Reading a nanobody interface, one mutation at a time

The starting design is a 122-residue nanobody that sits against a stretch of strands and neighbouring loops on a CatA-like O-acetyltransferase from Blautia. Every structure and binding effect here is computed, not measured.

Target: TGIYEYFNSLAYPYVGVTVTVDITALLAFIRAKKLPFFLTICYCVSRAANQVSEFKQRILNNQIVEYDYCLTSHAVALSDGTYCYCDLDSNLSFDDYISYAAREQEKAKQQNSINEEEDDILGKIFISTIPWISYTALINPTPVPADSNPRITWGKYFMQNNKVLLPISVLCHHALIDGLHISKFYEFLDKEIITIIR

Starting nanobody: EVQLVESGGGLVQPGGSLTLSCAASGFISSLKFMAWYRQAPGKKRELVAGIFKNGGPLYADSVKGRFTISRDNAKNSVYLQMNSLRAEDTAVYYCAATRSFLSRSDPSFEYWGQGTLVTVSS

Here is the predicted structure of the unmutated complex.
Amino acid sequence: TGIYEYFNSLAYPYVGVTVTVDITALLAFIRAKKLPFFLTICYCVSRAANQVSEFKQRILNNQIVEYDYCLTSHAVALSDGTYCYCDLDSNLSFDDYISYAAREQEKAKQQNSINEEEDDILGKIFISTIPWISYTALINPTPVPADSNPRITWGKYFMQNNKVLLPISVLCHHALIDGLHISKFYEFLDKEIITIIR
Amino acid sequence: EVQLVESGGGLVQPGGSLTLSCAASGFISSLKFMAWYRQAPGKKRELVAGIFKNGGPLYADSVKGRFTISRDNAKNSVYLQMNSLRAEDTAVYYCAATRSFLSRSDPSFEYWGQGTLVTVSS
């Protein structure tokens, strides 16, 4: 469409927001069950993103394509000061995911190099965290030329009015994703949080 | 020598179904990405569906929900189940594969089949 061509022609074709998400009940559940915080949030955001069709869309050869399901990819630090990537599939029950994801993180930490030839980077949802900062806004670095992968980042949770709030940001290619799609992502995120604590 | 051989094309009525198959022979190292492209007369070749060795499938908007791509890594084969076919799906369908895929650029396909014709006509 004309909207697609316009945004795809921009030097910075991204749109992003940061929303504080209420994780009061989720944090209590995490602590009671001694669950890994990062992987629990990663599961929730991954499942929420995969319920919004546009978050599964990519630009390939100037053509819009759509994945059935997208994996997340996040960096894991290695002991030598370098990093590698851990790719996770959230199309699992939460219980199965947590043990699976823990194993995948250990596998990633033990490899010297990754198998770049087998990775599907186009379909990834990129995950990062700033666990030391309860930020209110985020500006991401992006490649030139622009990619079309959604990016999801979260910071440090904080207390406000007896709630625990987590700043969660998305950055998306605006030729594919607009504010309505982003609002649906956050709506689904709230629902996924409720689902796993029940 | 590595060859991609398509099969399963033919004539079908609107609303009908076909299954396309593509077998890779003369095996070399793993094929990272396998895809189906199509080209209708007077139109440029377009991606229909693709699938990574270890990843999920992807689809063009025009076929999402109607077509299903799948892959048998042991046989180096890729399949395209085409349902609810429409006249605009009429094209020569090509199987394509590559050992490498760069995240910032379009895939460079090392291997292409000769194509199989699908005609959707009442």

Numbering runs sequentially along each chain, with no antibody scheme. The binder's CDR2 and nearby framework lie along target residues Gln63 to Asp68, while CDR3 reaches the target's Leu60 and Asn61. All three CDRs touch a target loop made of acidic Glu118, Asp119 and Asp120, followed by hydrophobic Ile121 and Leu122. Each mutant is built on, and compared with, the best design so far: the incumbent.

1. Binder Tyr59, in CDR2, shares a backbone hydrogen bond with target Glu66. Would Y59L strengthen the grip? Result: No, the predicted grip weakens. The mutant has no reliable placement on the target. Leucine could make the same backbone bond, so the ring may help hold this stretch in position.

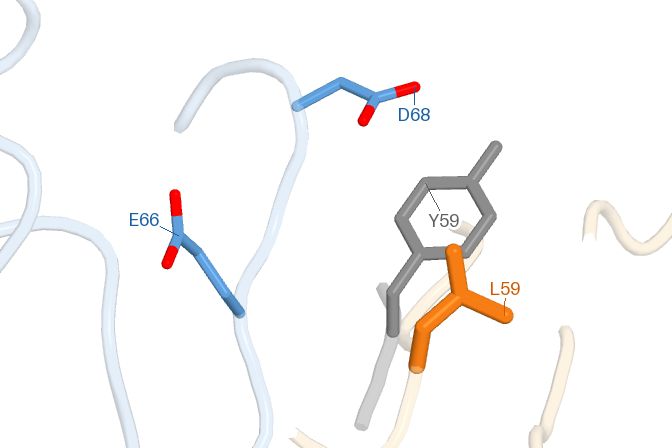
Y59L beside target Glu66 and Asp68, with the old side chain gray, the new one orange and target residues blue. Here and below, any dashes link polar atoms that lie close in one sampled model; some don't hold up in repeat predictions, and the text doesn't count them.

2. Binder Arg99, in CDR3, makes no consistent contact with the target. With R99L, would the binder hold on more firmly? Result: No, it is predicted to hold less firmly. Its position becomes uncertain, a loss that direct contacts do not explain.

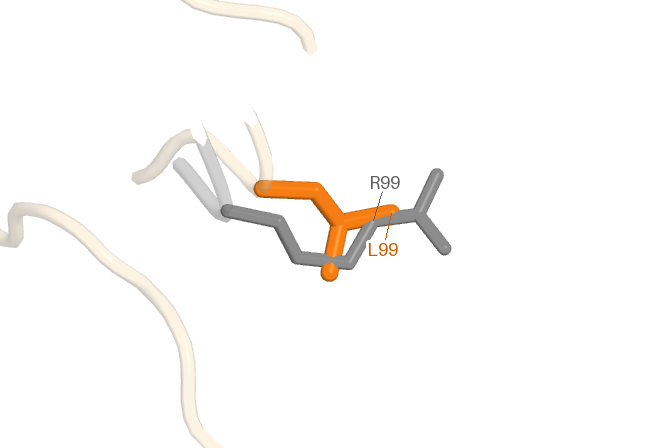
R99L, with no target residue close enough to draw.

3. Binder Leu58, in CDR2, rests against target Val65 and Tyr67. Does L58V help, hurt or make no difference? Result: It hurts predicted binding. No convincing bound arrangement emerges. Valine is also hydrophobic but shorter, and may fail to reach across this patch.

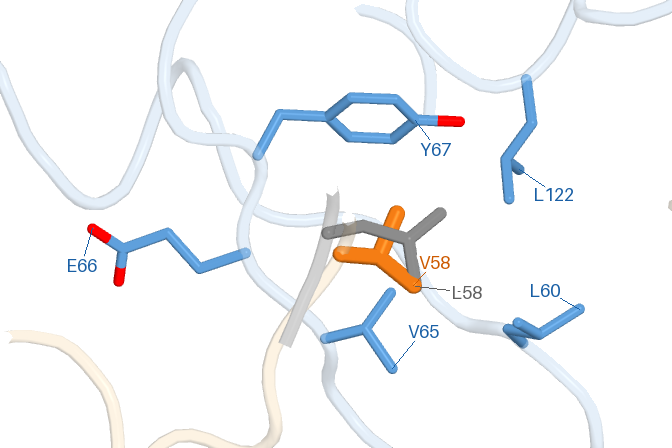
L58V near target Leu60, Val65, Tyr67 and Leu122.

4. Binder Phe101, in CDR3, leans on target Leu122. Would F101M tighten the grip? Result: No, predicted binding stays roughly where it was, and phenylalanine remains. Methionine lies against target Glu118 and Asp119 instead, apparently trading one set of contacts for another of similar value.

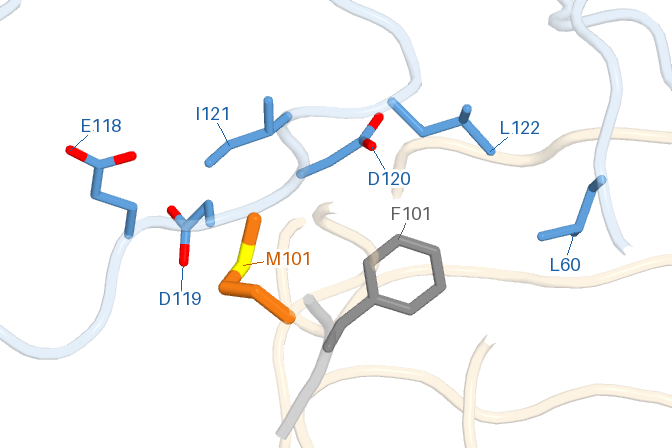
F101M among target Glu118, Asp119 and Leu122.

5. Binder Lys32, in CDR1, lies against target Glu118 and Asp119. Would K32Y give a firmer hold? Result: No, the modelled hold is looser. The binder cannot be placed with confidence. Tyrosine removes a positive charge that probably suits these acidic neighbours.

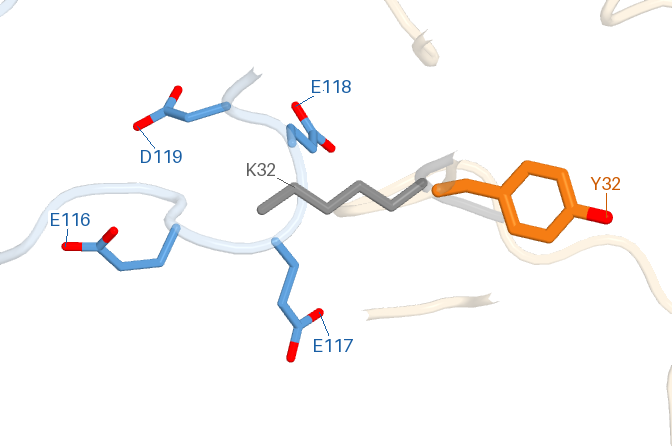
K32Y laid onto the earlier design's pose, beside target Glu116 to Asp119.

6. F101L swaps the binder ring that touches target Leu122 for a branched aliphatic side chain. Is it helpful, harmful or neutral? Result: Harmful to predicted binding. There is no dependable pose to inspect. Since flexible methionine is tolerated, shape may matter more here than hydrophobicity alone.

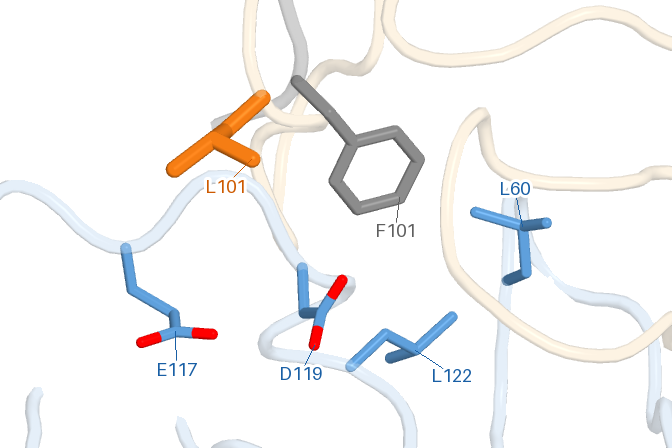
F101L with target Leu60, Glu117, Asp119 and Leu122.

7. K32H puts histidine where the binder's lysine meets target Glu118 and Asp119. Would it strengthen binding? Result: No, computed binding weakens. The placement is again unclear. Histidine is shorter and mostly uncharged at neutral pH, so both replacements suggest a need for lysine's charge or flexibility.

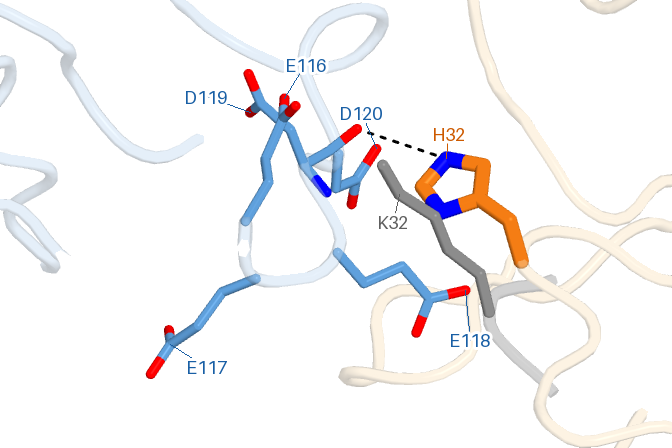
K32H beside target residues Glu116 to Asp120.

8. F101R replaces the binder phenylalanine next to target Leu122 with a long, positive side chain. Would the binder hold on more firmly? Result: Yes, it is predicted to, and this mutant becomes the incumbent. Arg101 contacts target Asp119 and Ile121. Binder Phe52 gains contact with target Tyr67, and new backbone hydrogen bonds join binder Asp61 to target Ile64 and binder Leu102 to target Asp119. Attraction to the acidic loop may help seat CDR3, although Arg101 shows no salt bridge.

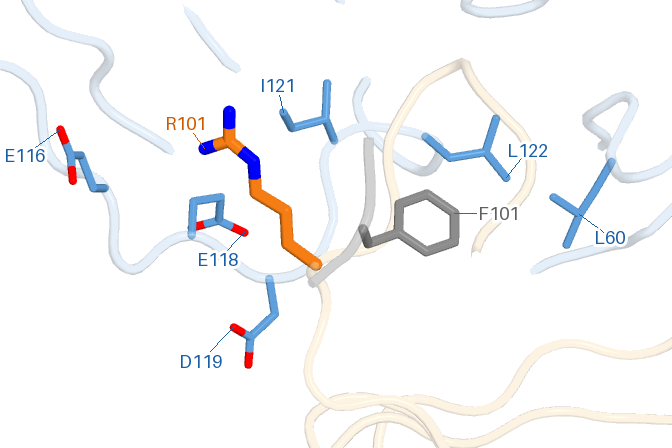
F101R among target Glu118, Asp119, Ile121 and Leu122.

9. Binder Arg101 now touches target Asp119 and Ile121. Does R101Y help, hurt or change little? Result: It hurts modelled binding. Tyrosine keeps only the Asp119 contact. Binder Leu102 loses its backbone bonds to target Asp119 and Ile121, and binder Asp106 its hydrogen bond to target Asn61. A neutral ring seems less able than arginine to keep CDR3 seated.

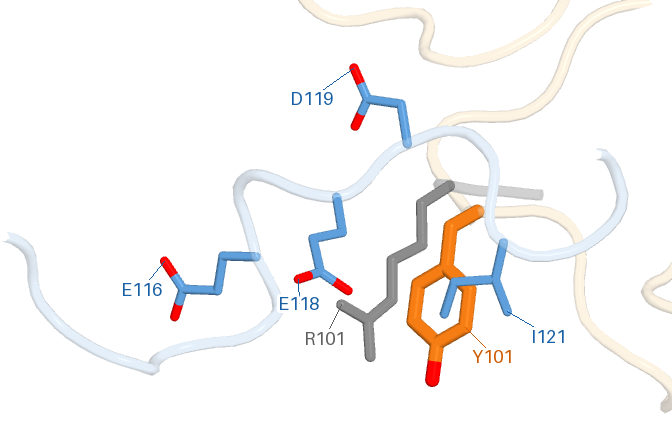
R101Y with target Glu116, Glu118, Asp119 and Ile121.

10. Binder Asp106, in CDR3, sits against target Asn61 and hydrogen bonds to it. Would D106K improve the grip? Result: No, the predicted grip is weaker. Lysine only grazes that asparagine, which binder Pro107 now contacts. Backbone bonds from binder Asp61 to target Ile64 and from binder Leu102 to target Ile121 disappear. The longer, oppositely charged side chain may shift the binder's footing.

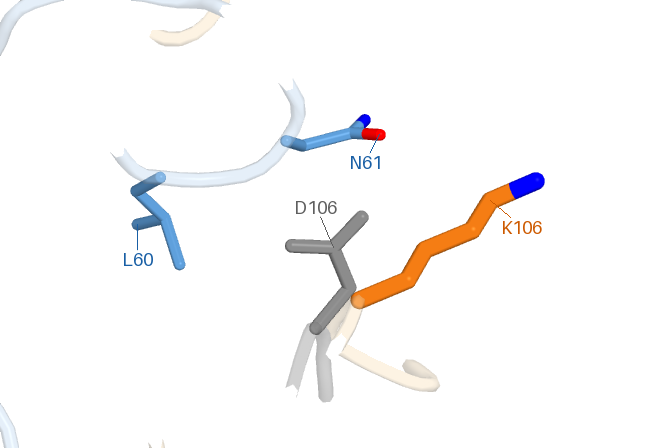
D106K next to target Leu60 and Asn61.

11. L58K brings a charge to where the binder's leucine covers target Val65 and Tyr67. Would the hold be firmer? Result: No, it is predicted to be far less firm. No trustworthy pose remains. Burying a charged amine against this largely nonpolar surface is probably costly.

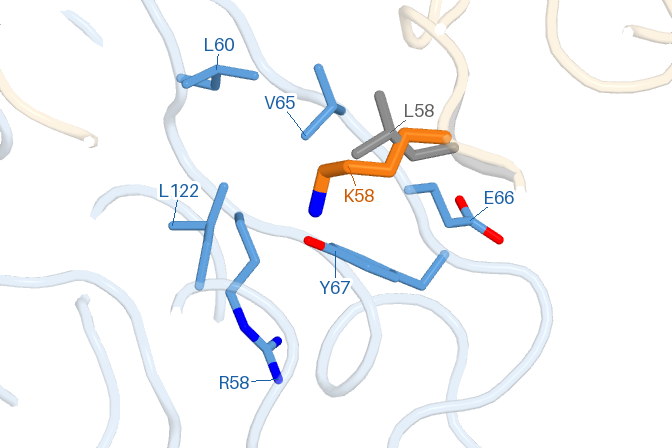
L58K laid onto the earlier design's pose, near target Leu60, Val65 and Tyr67.

12. Binder Pro107, in CDR3, rests on target Leu60. Is P107L helpful, harmful or neutral? Result: Helpful to predicted binding, so it joins F101R in the incumbent. Leu107 hydrogen bonds through its backbone to target Asn61, while the bonds from binder Asp106 to target Asn61 and binder Asp61 to target Ile64 are lost. Replacing proline frees a backbone NH and relaxes the loop's geometry, which may matter more than the leucine side chain.

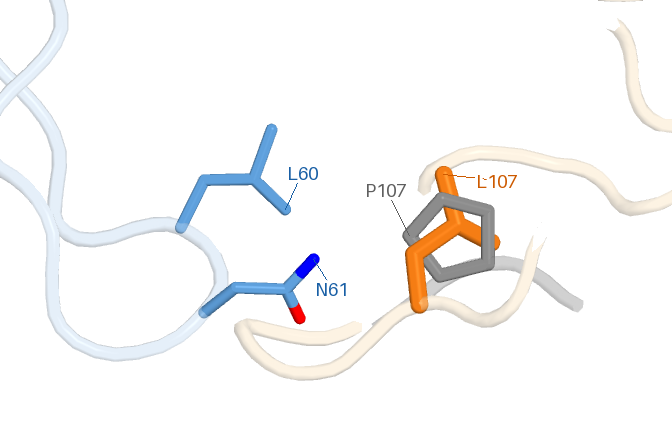
P107L next to target Leu60 and Asn61.

13. Binder Leu102, in CDR3, touches target Leu60 and Leu122 and bonds backbone to backbone with target Asp119, Ile121 and Leu122. Would L102Y strengthen the grip? Result: No, computed binding is about level, and the incumbent stays. Tyrosine keeps the leucine contacts but not the backbone bonds. Binder Phe52 trades target Tyr67 for Leu122, and binder Ser103 leaves target Ile121. Hydrophobic contact may offset those losses.

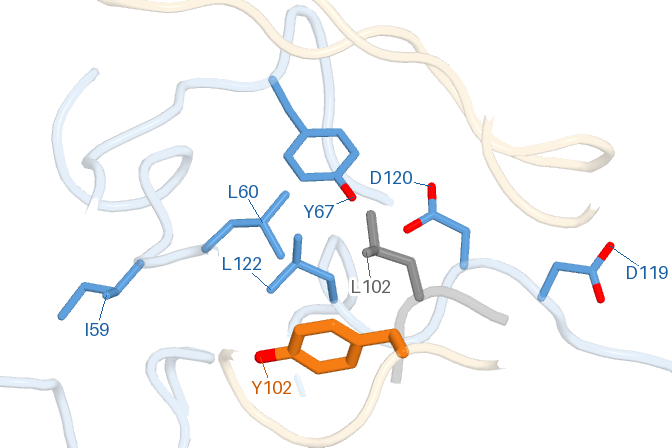
L102Y among target Leu60, Tyr67, Asp119 and Leu122.

14. Binder Ser103, in CDR3, touches target Ile121. With S103L, would the binder hold more firmly? Result: No, the predicted hold is about as firm as before, so serine stays. Leucine meets the same isoleucine, and its extra bulk appears to add little.

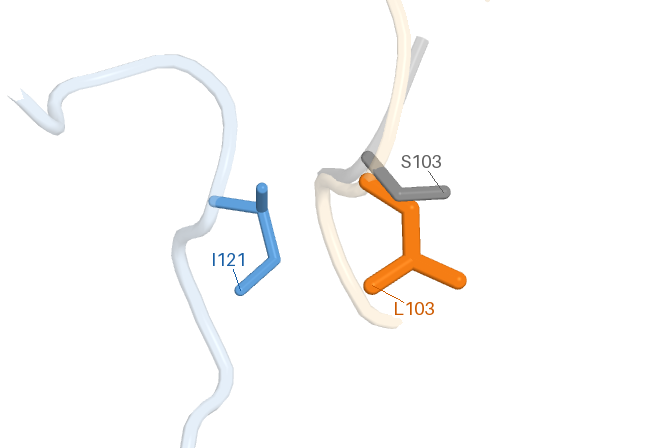
S103L beside target Ile121.

15. Binder Leu58 still covers target Val65 and Tyr67 now that P107L is in place. Does L58K help, hurt or make no difference in this setting? Result: It hurts predicted binding badly. Once more the binder has no reliable position, suggesting that the change in CDR3 cannot make up for a charge on this patch.

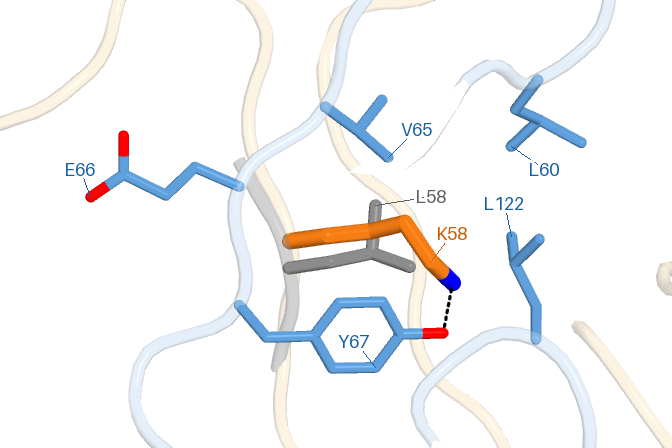
L58K with target Leu60, Val65, Tyr67 and Leu122.

16. Binder Pro57, in CDR2, presses against target Asp68 and shares a backbone hydrogen bond with it. Would P57A tighten the grip? Result: Yes, predicted binding strengthens, and the incumbent takes on P57A. Alanine keeps the hydrogen bond and gives up the packing. The contacts do not explain the gain, though a less constrained backbone might pair more comfortably with the target.

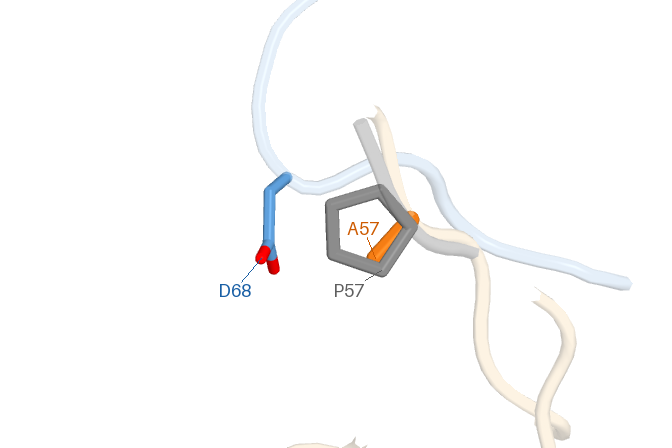
P57A beside target Asp68.

17. Binder Leu102 rests on target Leu122, with backbone bonds to target Asp119, Ile121 and Leu122. Would L102R give a firmer hold? Result: No, the computed hold is less firm. Arginine loses those contacts and merely brushes target Glu116. Binder Lys32 and Ser103 leave target Asp119 and Ile121, respectively, while binder Arg104 forms a salt bridge with target Asp147 but nears the target's like-charged Arg151. Since tyrosine is tolerated, losing the hydrophobic anchor is a plausible cause of this shift.

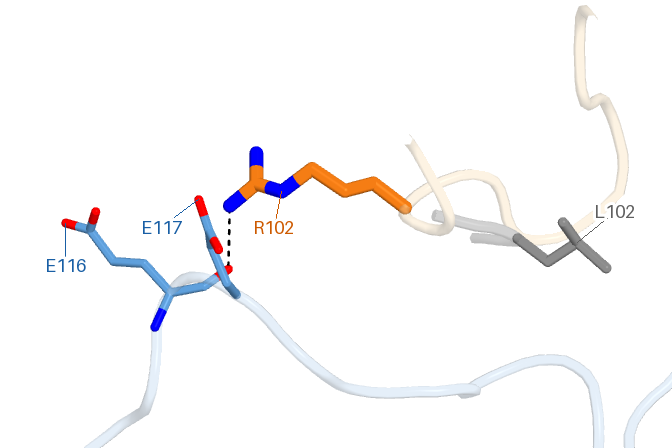
L102R near target Glu116 and Glu117, with the old binder laid onto the new pose.

18. Binder Phe52, in CDR2, lies against target Tyr67, Asp119 and Asp120. Is F52H helpful, harmful or neutral? Result: Neutral for predicted binding, so phenylalanine is kept. Histidine still touches target Tyr67 and Asp120 and adds a hydrogen bond to that tyrosine. It loses target Asp119, and binder Ser103 loses target Ile121, so gains and losses may cancel.

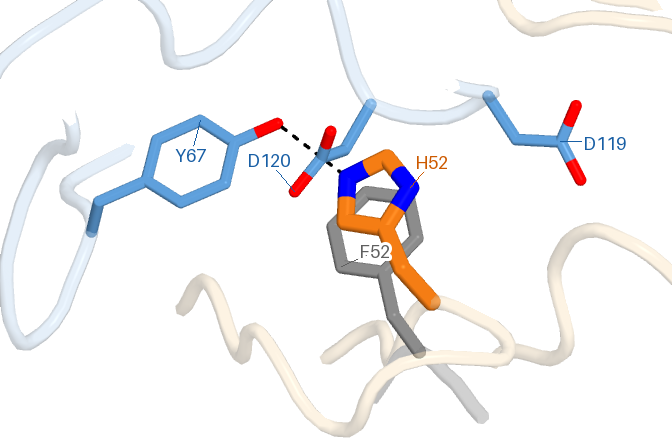
F52H with target Tyr67, Asp119 and Asp120.

The best design of the series carries P57A, F101R and P107L. It is predicted to bind far better than the start, and its interface is modelled with confidence.

Final nanobody: EVQLVESGGGLVQPGGSLTLSCAASGFISSLKFMAWYRQAPGKKRELVAGIFKNGGALYADSVKGRFTISRDNAKNSVYLQMNSLRAEDTAVYYCAATRSRLSRSDLSFEYWGQGTLVTVSS

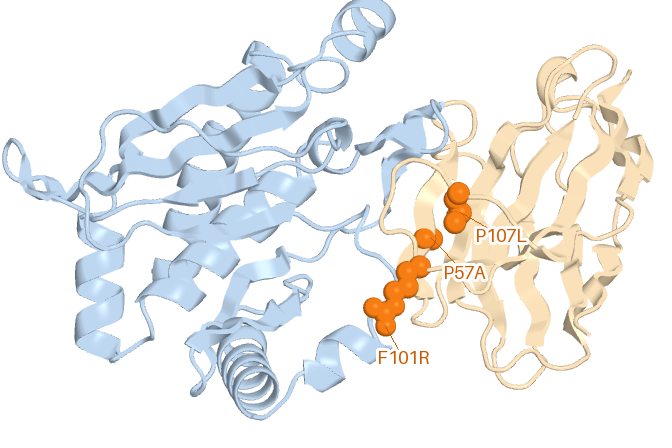
The whole final complex, with the target pale blue, the binder pale orange and side chains that differ from the start as orange spheres.

Along the target's strands, the predictions favor backbone pairing supported by hydrophobic contact. Binder Ala57 and Tyr59 pair with target Asp68 and Glu66, while binder Leu58 covers target Val65 and Tyr67. Leucine is preferred at binder position 58, where valine is worse and lysine far worse, and tyrosine beats leucine at 59. The binder's framework Lys64 adds a salt bridge to target Asp68, though no mutant tests it.

At the acidic loop, the predictions favor long, positive side chains at binder positions 32 and 101. Both touch target Asp119, with Lys32 forming a salt bridge. That preference does not extend to binder position 102, which does better with leucine or tyrosine against target Leu122. Binder position 52 accepts phenylalanine or histidine, and 103 serine or leucine.

Where the binder's backbone makes the contact, at positions 57 and 107, the predictions prefer alanine and leucine, respectively, to proline. They also favor keeping binder Arg99, despite its lack of a steady partner. The binder changes they warn against are rings at 32, leucine or tyrosine at 101, and positive charge at 102, 106 and, above all, 58.